Fitting a nanobody to bacterial acylphosphatase

How does a binder grip a surface where greasy side chains lie among acids and bases? This site on a bacterial acylphosphatase, made largely of helices and loops, poses that problem: burying hydrocarbon pays, but burying a polar group without a partner costs.

The target sequence: MKGVHLRIGGKVQGVFFRAFTRDLANSLGICGFVQNEPDGSVTVEAEGPAERIQSFIEGLRTGPPRAKVMTFALEEQPEKGYVGFELRR

The starting nanobody: QVQLVESGGGLVQAGGSLRLSCAASGLLLDEYTSGWFRQAPGKEREFVAAIFRNGITAYADSVKGRFTISRDNSKNTQYLQMNSLKPEDTAVYYCAARDVSSSGSRSNKAYWGQGTQVTVSS

In silico complex, binder last:
């Protein structure tokens, strides 16, 4: 099991990034959340099996078609015990 | 020169099946995150399915259980098997490959096919 905290910047709000992230997480069995931030970035916290987390990160670096991922900050973190994957705000 | 060429689209009755193919040249698909997106008239292009470099697959909720993505590395081709098709699956389907390497490749470099029309009649 692996937990990560992501802060993703660029053209990532108003481009269906959160919906894309939720669909990807649900398909991969990832728990956590995705949230828009006031500065235009997106925060993602995710936990799951290490190989699934690696694929999830790979997918988020791609993003949905209209997104432009320009910055991608990743920090490992301990599991927080999320249940399901929540699309916040 | 990179090319992604889709084929296999067409008209099908609801409940039917289609298999889309995407043949790649100028890149090796198993070195990229690749997959399918679709765009219905008047809507944004949306995620359908992906196959990652390690072979793990992911699907949009709307197609999970009905669609299956696969990759044949010996033919440098990826496929989308679409079963139990519904009228709401009507769209242009695009093959995509994106370089997600951490070793100096640009994270936004993506290659797209020209698209293949899928029309599902009721």
């Amino acid at each position: 099991m692996k937990g990560v905290h992501l802060r993703i910047g660029g053209k990532v709000q108003g481009v269906f990034f959160r919906a894309f992230t939720r669909d990807l997480a649900n398909s991969l069995g990832i728990c956590g959340f995705v949230q828009n931030e006031p500065d235009g970035s997106v925060t993602v916290e995710a936990e799951g099996p290490a190989e699934r987390i690696q694929s999830f990160i790979e997918g988020l670096r791609t993003g949905p078609p209209r997104a432009k991922v320009m910055t991608f900050a990743l920090e490992e973190q301990p599991e927080k015990g999320y249940v399901g994957f929540e699309l916040r705000r | 020169q990179v090319q992604l060429v889709e084929s296999g689209g067409g008209l099908v009755q609801a409940g039917g099946s289609l298999r889309l193919s995407c043949a790649a040249s100028g890149l090796l698909l198993d070195e990229y995150t690749s997959g399918w997106f679709r765009q219905a008239p008047g809507k944004e292009r949306e995620f359908v399915a992906a196959i990652f470099r390690n072979g793990i697959t992911a699907y949009a909720d709307s197609v999970k259980g009905r669609f299956t993505i696969s990759r044949d590395n010996s033919k440098n081709t990826q496929y989308l098997q679409m079963n139990s098709l519904k009228p709401e699956d009507t769209a242009v389907y695009y093959c995509a490959a994106r370089d997600v390497s951490s070793s100096g490749s640009r994270s936004n470099k993506a290659y797209w096919g020209q698209g293949t029309q899928v029309t599902v009649s009721s």

Every structure and every change in binding here is computed, not measured. Each step is compared with the template, the best design so far. Numbering runs sequentially along each chain, without an antibody scheme, and residues belong to the nanobody unless marked as the target's.

Step 1. N54, in CDR2, hydrogen-bonds to target S55. Is N54W a gain, a loss or a wash?

Prediction: a large loss. No reliable bound arrangement emerges. A bulky indole probably cannot fit where the small amide meets the helix.

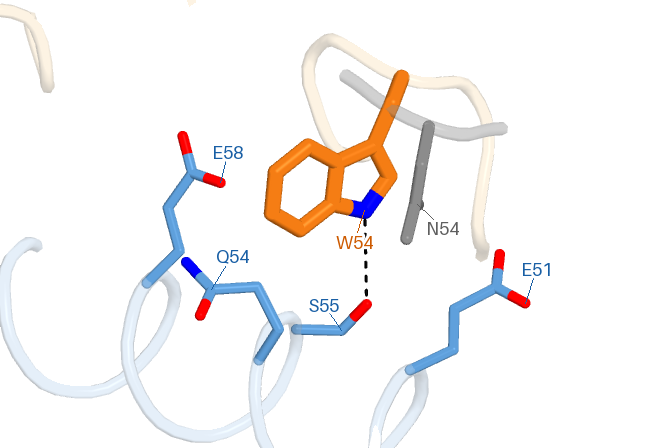
N54W near target E51, Q54, S55 and E58, with the old side chain gray, the new one orange and target residues blue. Here and below, any dashes link polar atoms that lie close in one sampled model; some don't hold up in repeat predictions, and the text doesn't count them.

Step 2. Y59, in CDR2, hydrogen-bonds through its backbone to target S27. Should we prioritize Y59I?

Prediction: no, binding falls sharply. The complex has no dependable placement. Isoleucine retains the backbone groups, so the contact alone does not explain this; the tyrosine may support the local fold.

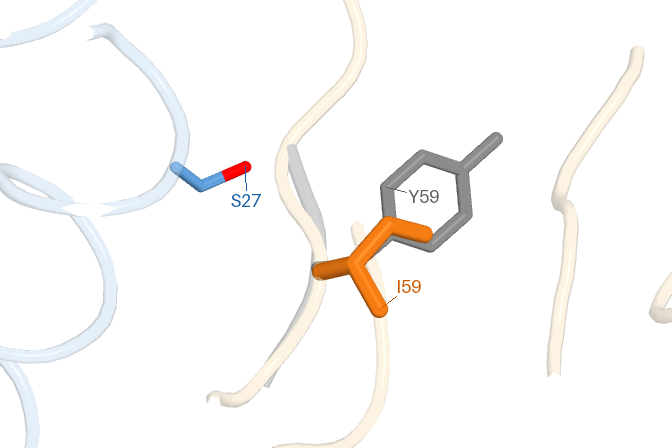
Y59I beside target S27.

Step 3. R98, in CDR3, lies against target T62 and hydrogen-bonds to its backbone. What does R98L do to the bound state?

Prediction: it is strongly destabilised, and the docking becomes uncertain. Leucine offers hydrocarbon but no side-chain donor, suggesting that arginine's reach and hydrogen bonding matter.

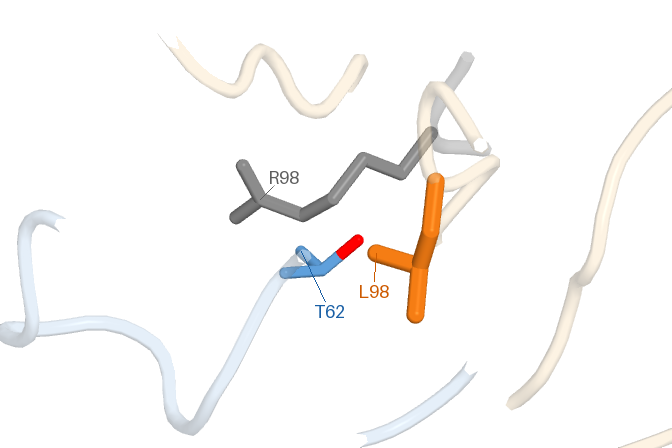
R98L beside target T62.

Step 4. A58, in CDR2, rests on target L28. Would A58L bind less well than the template?

Prediction: yes, far less well, with no clear binding geometry. Although the neighbour is hydrophobic, there is probably too little room for a branched side chain.

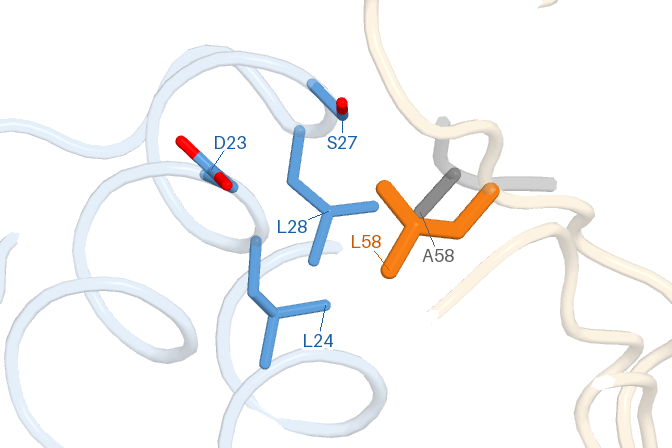
A58L near target D23, L24, S27 and L28.

Step 5. S102, in CDR3, has no lasting contact with the target. Do we expect S102F to keep, gain or lose binding?

Prediction: a likely gain, and S102F enters the template. F102 makes no lasting contact either, although I56 now meets target S55. The contacts do not really explain the improvement, which may be indirect.

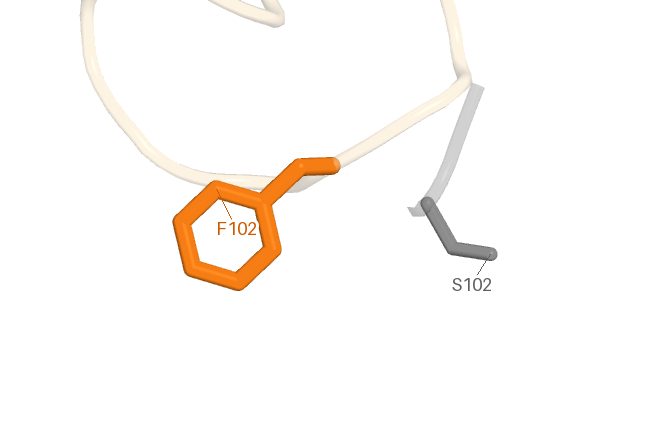
S102F, with the old binder laid onto the new pose and no target residue close enough to draw.

Step 6. T33, in CDR1, touches and hydrogen-bonds to target E58. In CDR3, R106 has no regular partner, and N108 now only grazes target R61 and V69. Is T33L+R106G+N108V a gain, a loss or a wash?

Prediction: a gain, and all three are carried forward. L33 meets target T62, V108 lies against target R61 and T62, and G106 pairs backbone to backbone with target M70. R98 adds a hydrogen bond to target T62, while R53 keeps only its salt bridge to target E58. CDR3 may sit closer, but no substitution can be credited alone.

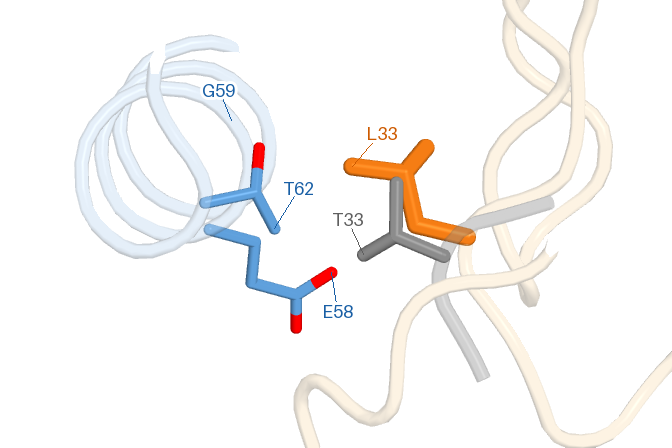
T33L near target E58, G59 and T62.

Step 7. F52, in CDR2, covers target L24, L28, S55, E58 and G59, and A58 touches target L28. R98 hydrogen-bonds to target T62 and the backbone of target G63. Does F52Q+A58M+R98H deserve priority?

Prediction: no, binding drops steeply, and no trustworthy complex forms. Losing the aromatic ring, crowding position 58 and shortening the donor at 98 could each contribute.

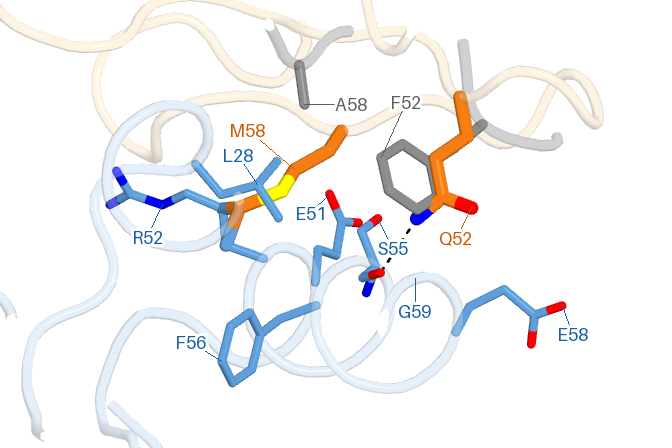
F52Q+A58M near target L28, E51, R52, S55, F56, E58 and G59.

Step 8. R53, in CDR2, forms a salt bridge with target E58. How does R53K affect the bound state?

Prediction: it is destabilised. K53 finds no steady partner, F52 loses target L28, and N54 loses its hydrogen bond to target S55. Charge alone seems insufficient; arginine's longer, forked end probably suits the carboxylate better.

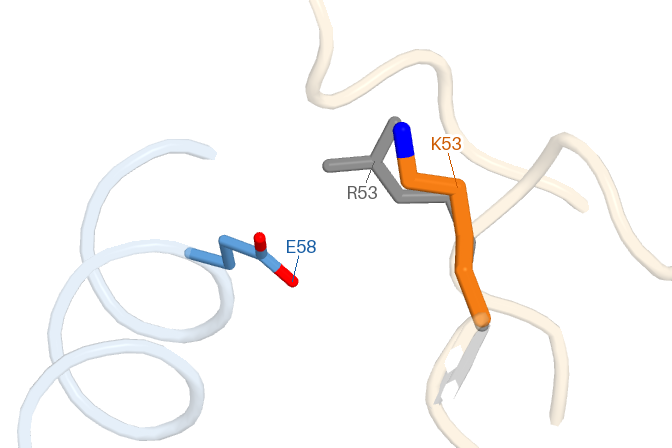
R53K beside target E58.

Step 9. Return to A58, which sits against target L28. Would A58R weaken binding?

Prediction: yes, it binds less well. R58 reaches target L24 and S27, hydrogen-bonding to the latter. However, framework residues F37 and R45 lose target P65, and E44 loses its packing against target R66. Accommodating the long side chain may tilt the nanobody, trading distant contacts for local ones.

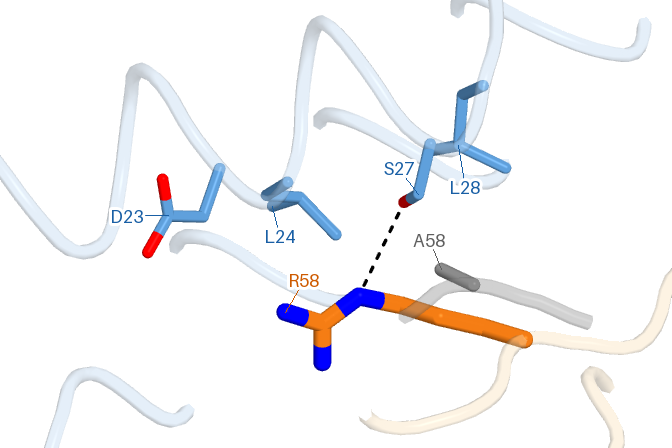
A58R near target D23, L24, S27 and L28.

Step 10. F52 spans the target's helical patch around L28 and S55, its CDR2 neighbour I56 touches target E51 and R52, and G106 pairs with the target's M70 backbone. Should F52I+I56K+G106S keep, gain or lose binding?

Prediction: a heavy loss is likely, with no credible docking. Reduced coverage at 52, a positive charge near target R52 and a less flexible backbone at 106 are all possible causes.

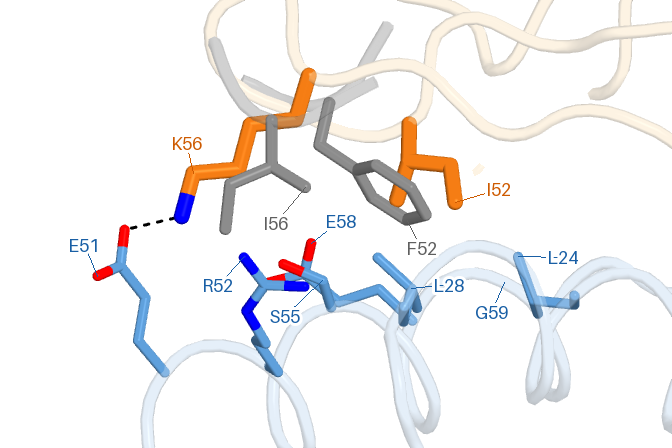
F52I+I56K near target L24, L28, E51, R52, S55, E58 and G59.

Step 11. F102 has no persistent target partner. Is F102D a gain, a loss or a wash?

Prediction: a wash, so the template keeps F102. D102 just brushes target R61, and framework K64 gains a hydrogen bond to the target's N26 backbone. Since such different side chains fare alike, the earlier gain probably did not require an aromatic ring.

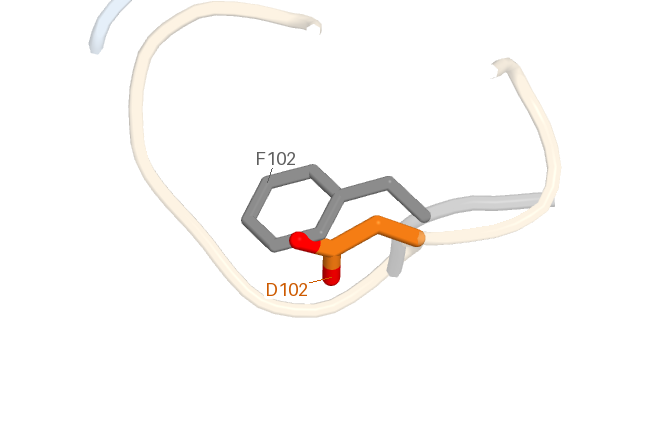
F102D, with no target residue close enough to draw.

Step 12. S107, in CDR3, skims target K68, V69 and M70. Is S107P worth making?

Prediction: yes, binding rises, and S107P joins the template. P107 nestles against target M70, the G104 backbone hydrogen-bonds to target R61, and K64 bonds to the target's N26 backbone. Proline plausibly stiffens the loop in a useful shape while giving methionine a nonpolar neighbour.

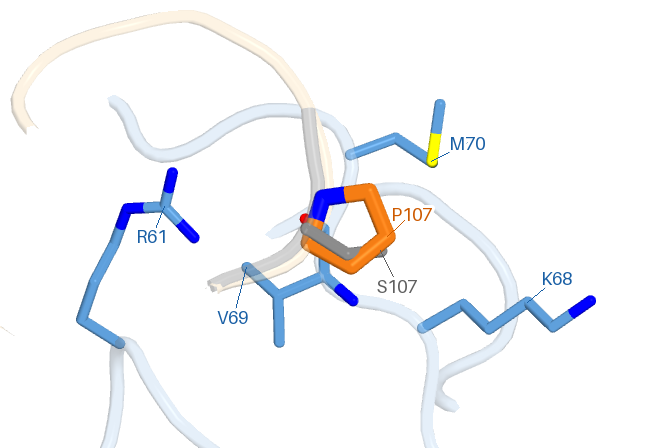
S107P near target R61, K68, V69 and M70.

Step 13. T57, in CDR2, lightly contacts target S27 and L28. R98 holds target T62 and G63, while the G106 backbone bonds to target R61 and M70. What becomes of the bound state with T57R+R98P+G106L?

Prediction: it is greatly destabilised, and its geometry is unresolved. Proline removes the donors at 98 and leucine may crowd the backbone pairing at 106, but this step cannot apportion the damage.

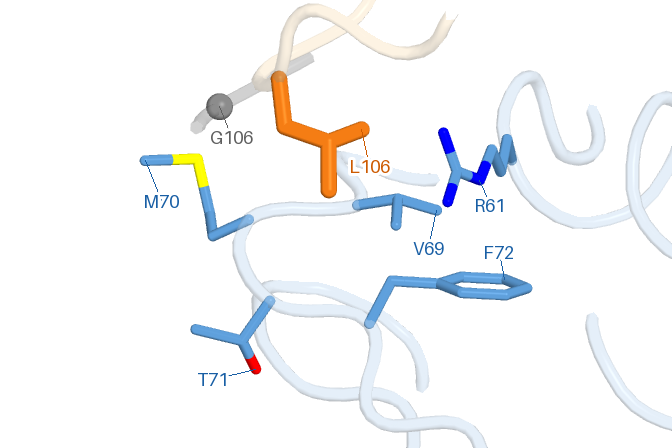
G106L near target R61, V69, M70, T71 and F72.

Step 14. I56 touches target E51 and R52, P107 touches target M70, and V108 touches target R61 and T62. Would I56V+P107Y+V108I bind less well than the template?

Prediction: yes, much less well. Y107 and I108 keep the same partners, but V56 retains only target R52. A58 loses target L28 and G106 loses target R61, while D61 gains a salt bridge to target R22 and the F102 backbone bonds to target R61. The interface seems to shift, though no single cause is isolated.

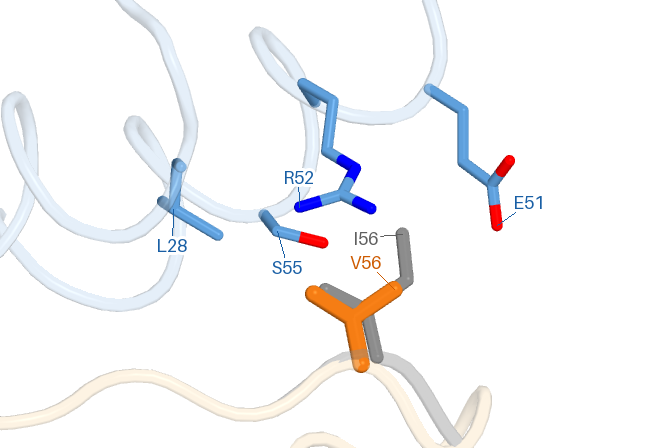
I56V near target L28, E51, R52 and S55.

Step 15. V100, in CDR3, leans on target E58. Is V100R expected to keep, gain or lose binding?

Prediction: it likely loses a great deal, leaving no well-defined complex. An opposite charge looks attractive, but R53 already engages that glutamate, and another arginine probably crowds the spot.

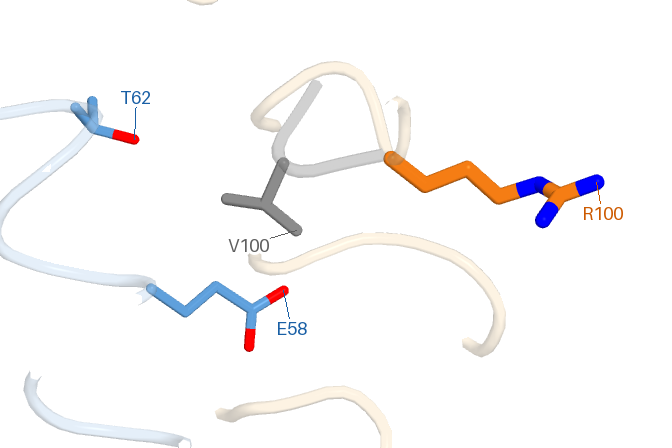
V100R near target E58 and T62.

Step 16. V108 fits against target R61 and T62. Gain, loss or wash for V108F?

Prediction: a large loss. F108 touches the same residues, but the G106 backbone loses its hydrogen bond to target R61. That bond also disappeared in the variant containing I108, suggesting that extra bulk here displaces the loop.

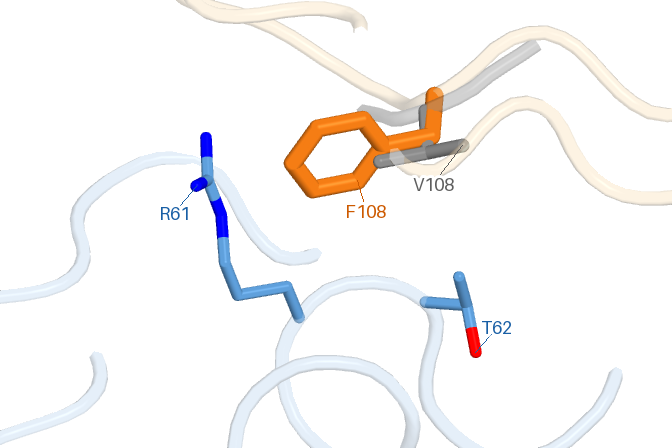
V108F beside target R61 and T62.

Step 17. The nanobody's own L28, in CDR1, has no steady target contact. R98 bonds to target T62 and G63, and S105, in CDR3, glances off target R61 and M70. Should we prioritize L28T+R98T+S105T?

Prediction: no, binding falls a long way. T28 remains out of contact, while T105 touches target F72 and pairs with its backbone. T98 still meets target T62 but makes none of arginine's hydrogen bonds, and D61 and K64 release target N26. Position 98 is a reasonable suspect, though not isolated here.

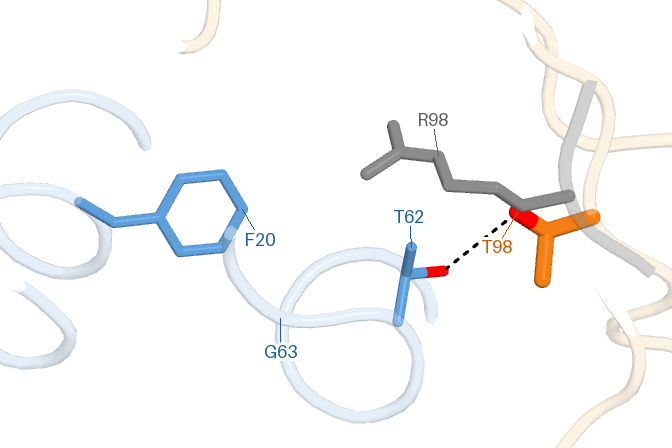
R98T near target F20, T62 and G63.

Step 18. R98 lies along target T62, hydrogen-bonding to it and to the target's G63 backbone. What does R98P alone do to the bound state?

Prediction: it is severely destabilised, with no convincing placement. Proline lacks those donors and may also distort the base of CDR3. This substitution could by itself account for the loss in step 13.

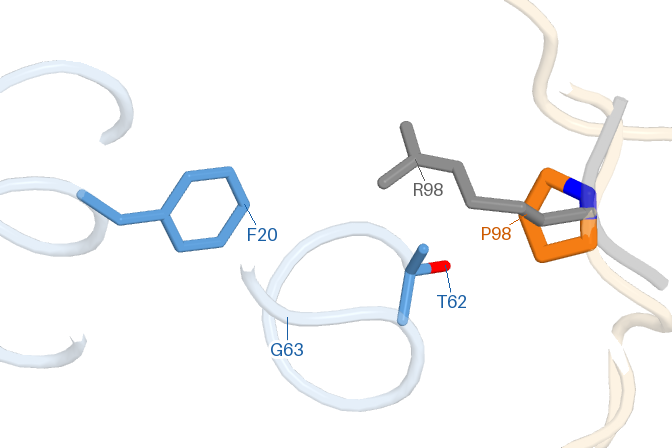
R98P near target F20, T62 and G63.

The best design is the template from step 12, carrying T33L+S102F+R106G+S107P+N108V. It is predicted to bind far better than the start, with a confidently modelled interface.

Its sequence: QVQLVESGGGLVQAGGSLRLSCAASGLLLDEYLSGWFRQAPGKEREFVAAIFRNGITAYADSVKGRFTISRDNSKNTQYLQMNSLKPEDTAVYYCAARDVSFSGSGPVKAYWGQGTQVTVSS

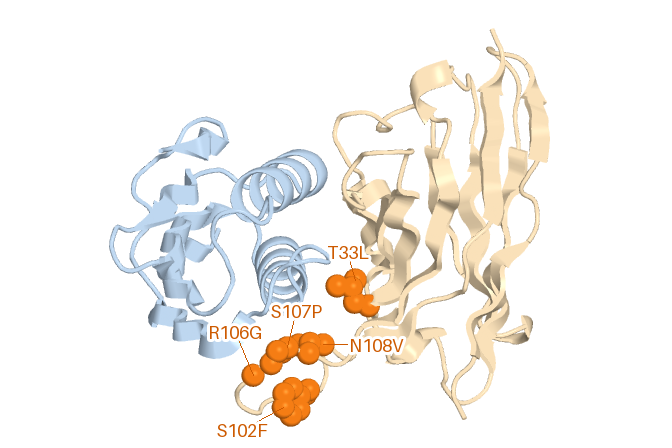
The final complex, with the target pale blue, the binder pale orange and side chains that differ from the start as orange spheres.

So what does this target want? The predictions favor a close-fitting CDR3, with arginine at 98 bonding to target T62 and G63, and compact valines at 100 and 108 against target E58, R61 and T62. They favor proline at 107 beside target M70. Glycine at 106 supplies backbone pairing, although it was never tested alone, and position 102 accepts either phenylalanine or aspartate.

In CDR2, they favor arginine at 53 for target E58, small asparagine at 54, alanine at 58 against target L28, and tyrosine at 59. F52 and I56 cover the helices and seem worth keeping, though they were changed only in combinations. The framework completes the modelled grip: F37, R45 and W112 meet target P65, F47 meets target F20, E44 pairs with target R66, and D61 and K64 bond to target N26.

The predictions argue against adding bulk at 54, 58, 100 or 108, replacing R98, or treating lysine as equivalent to R53. A new local contact appears to be worth little if it pulls the rest of the interface out of place.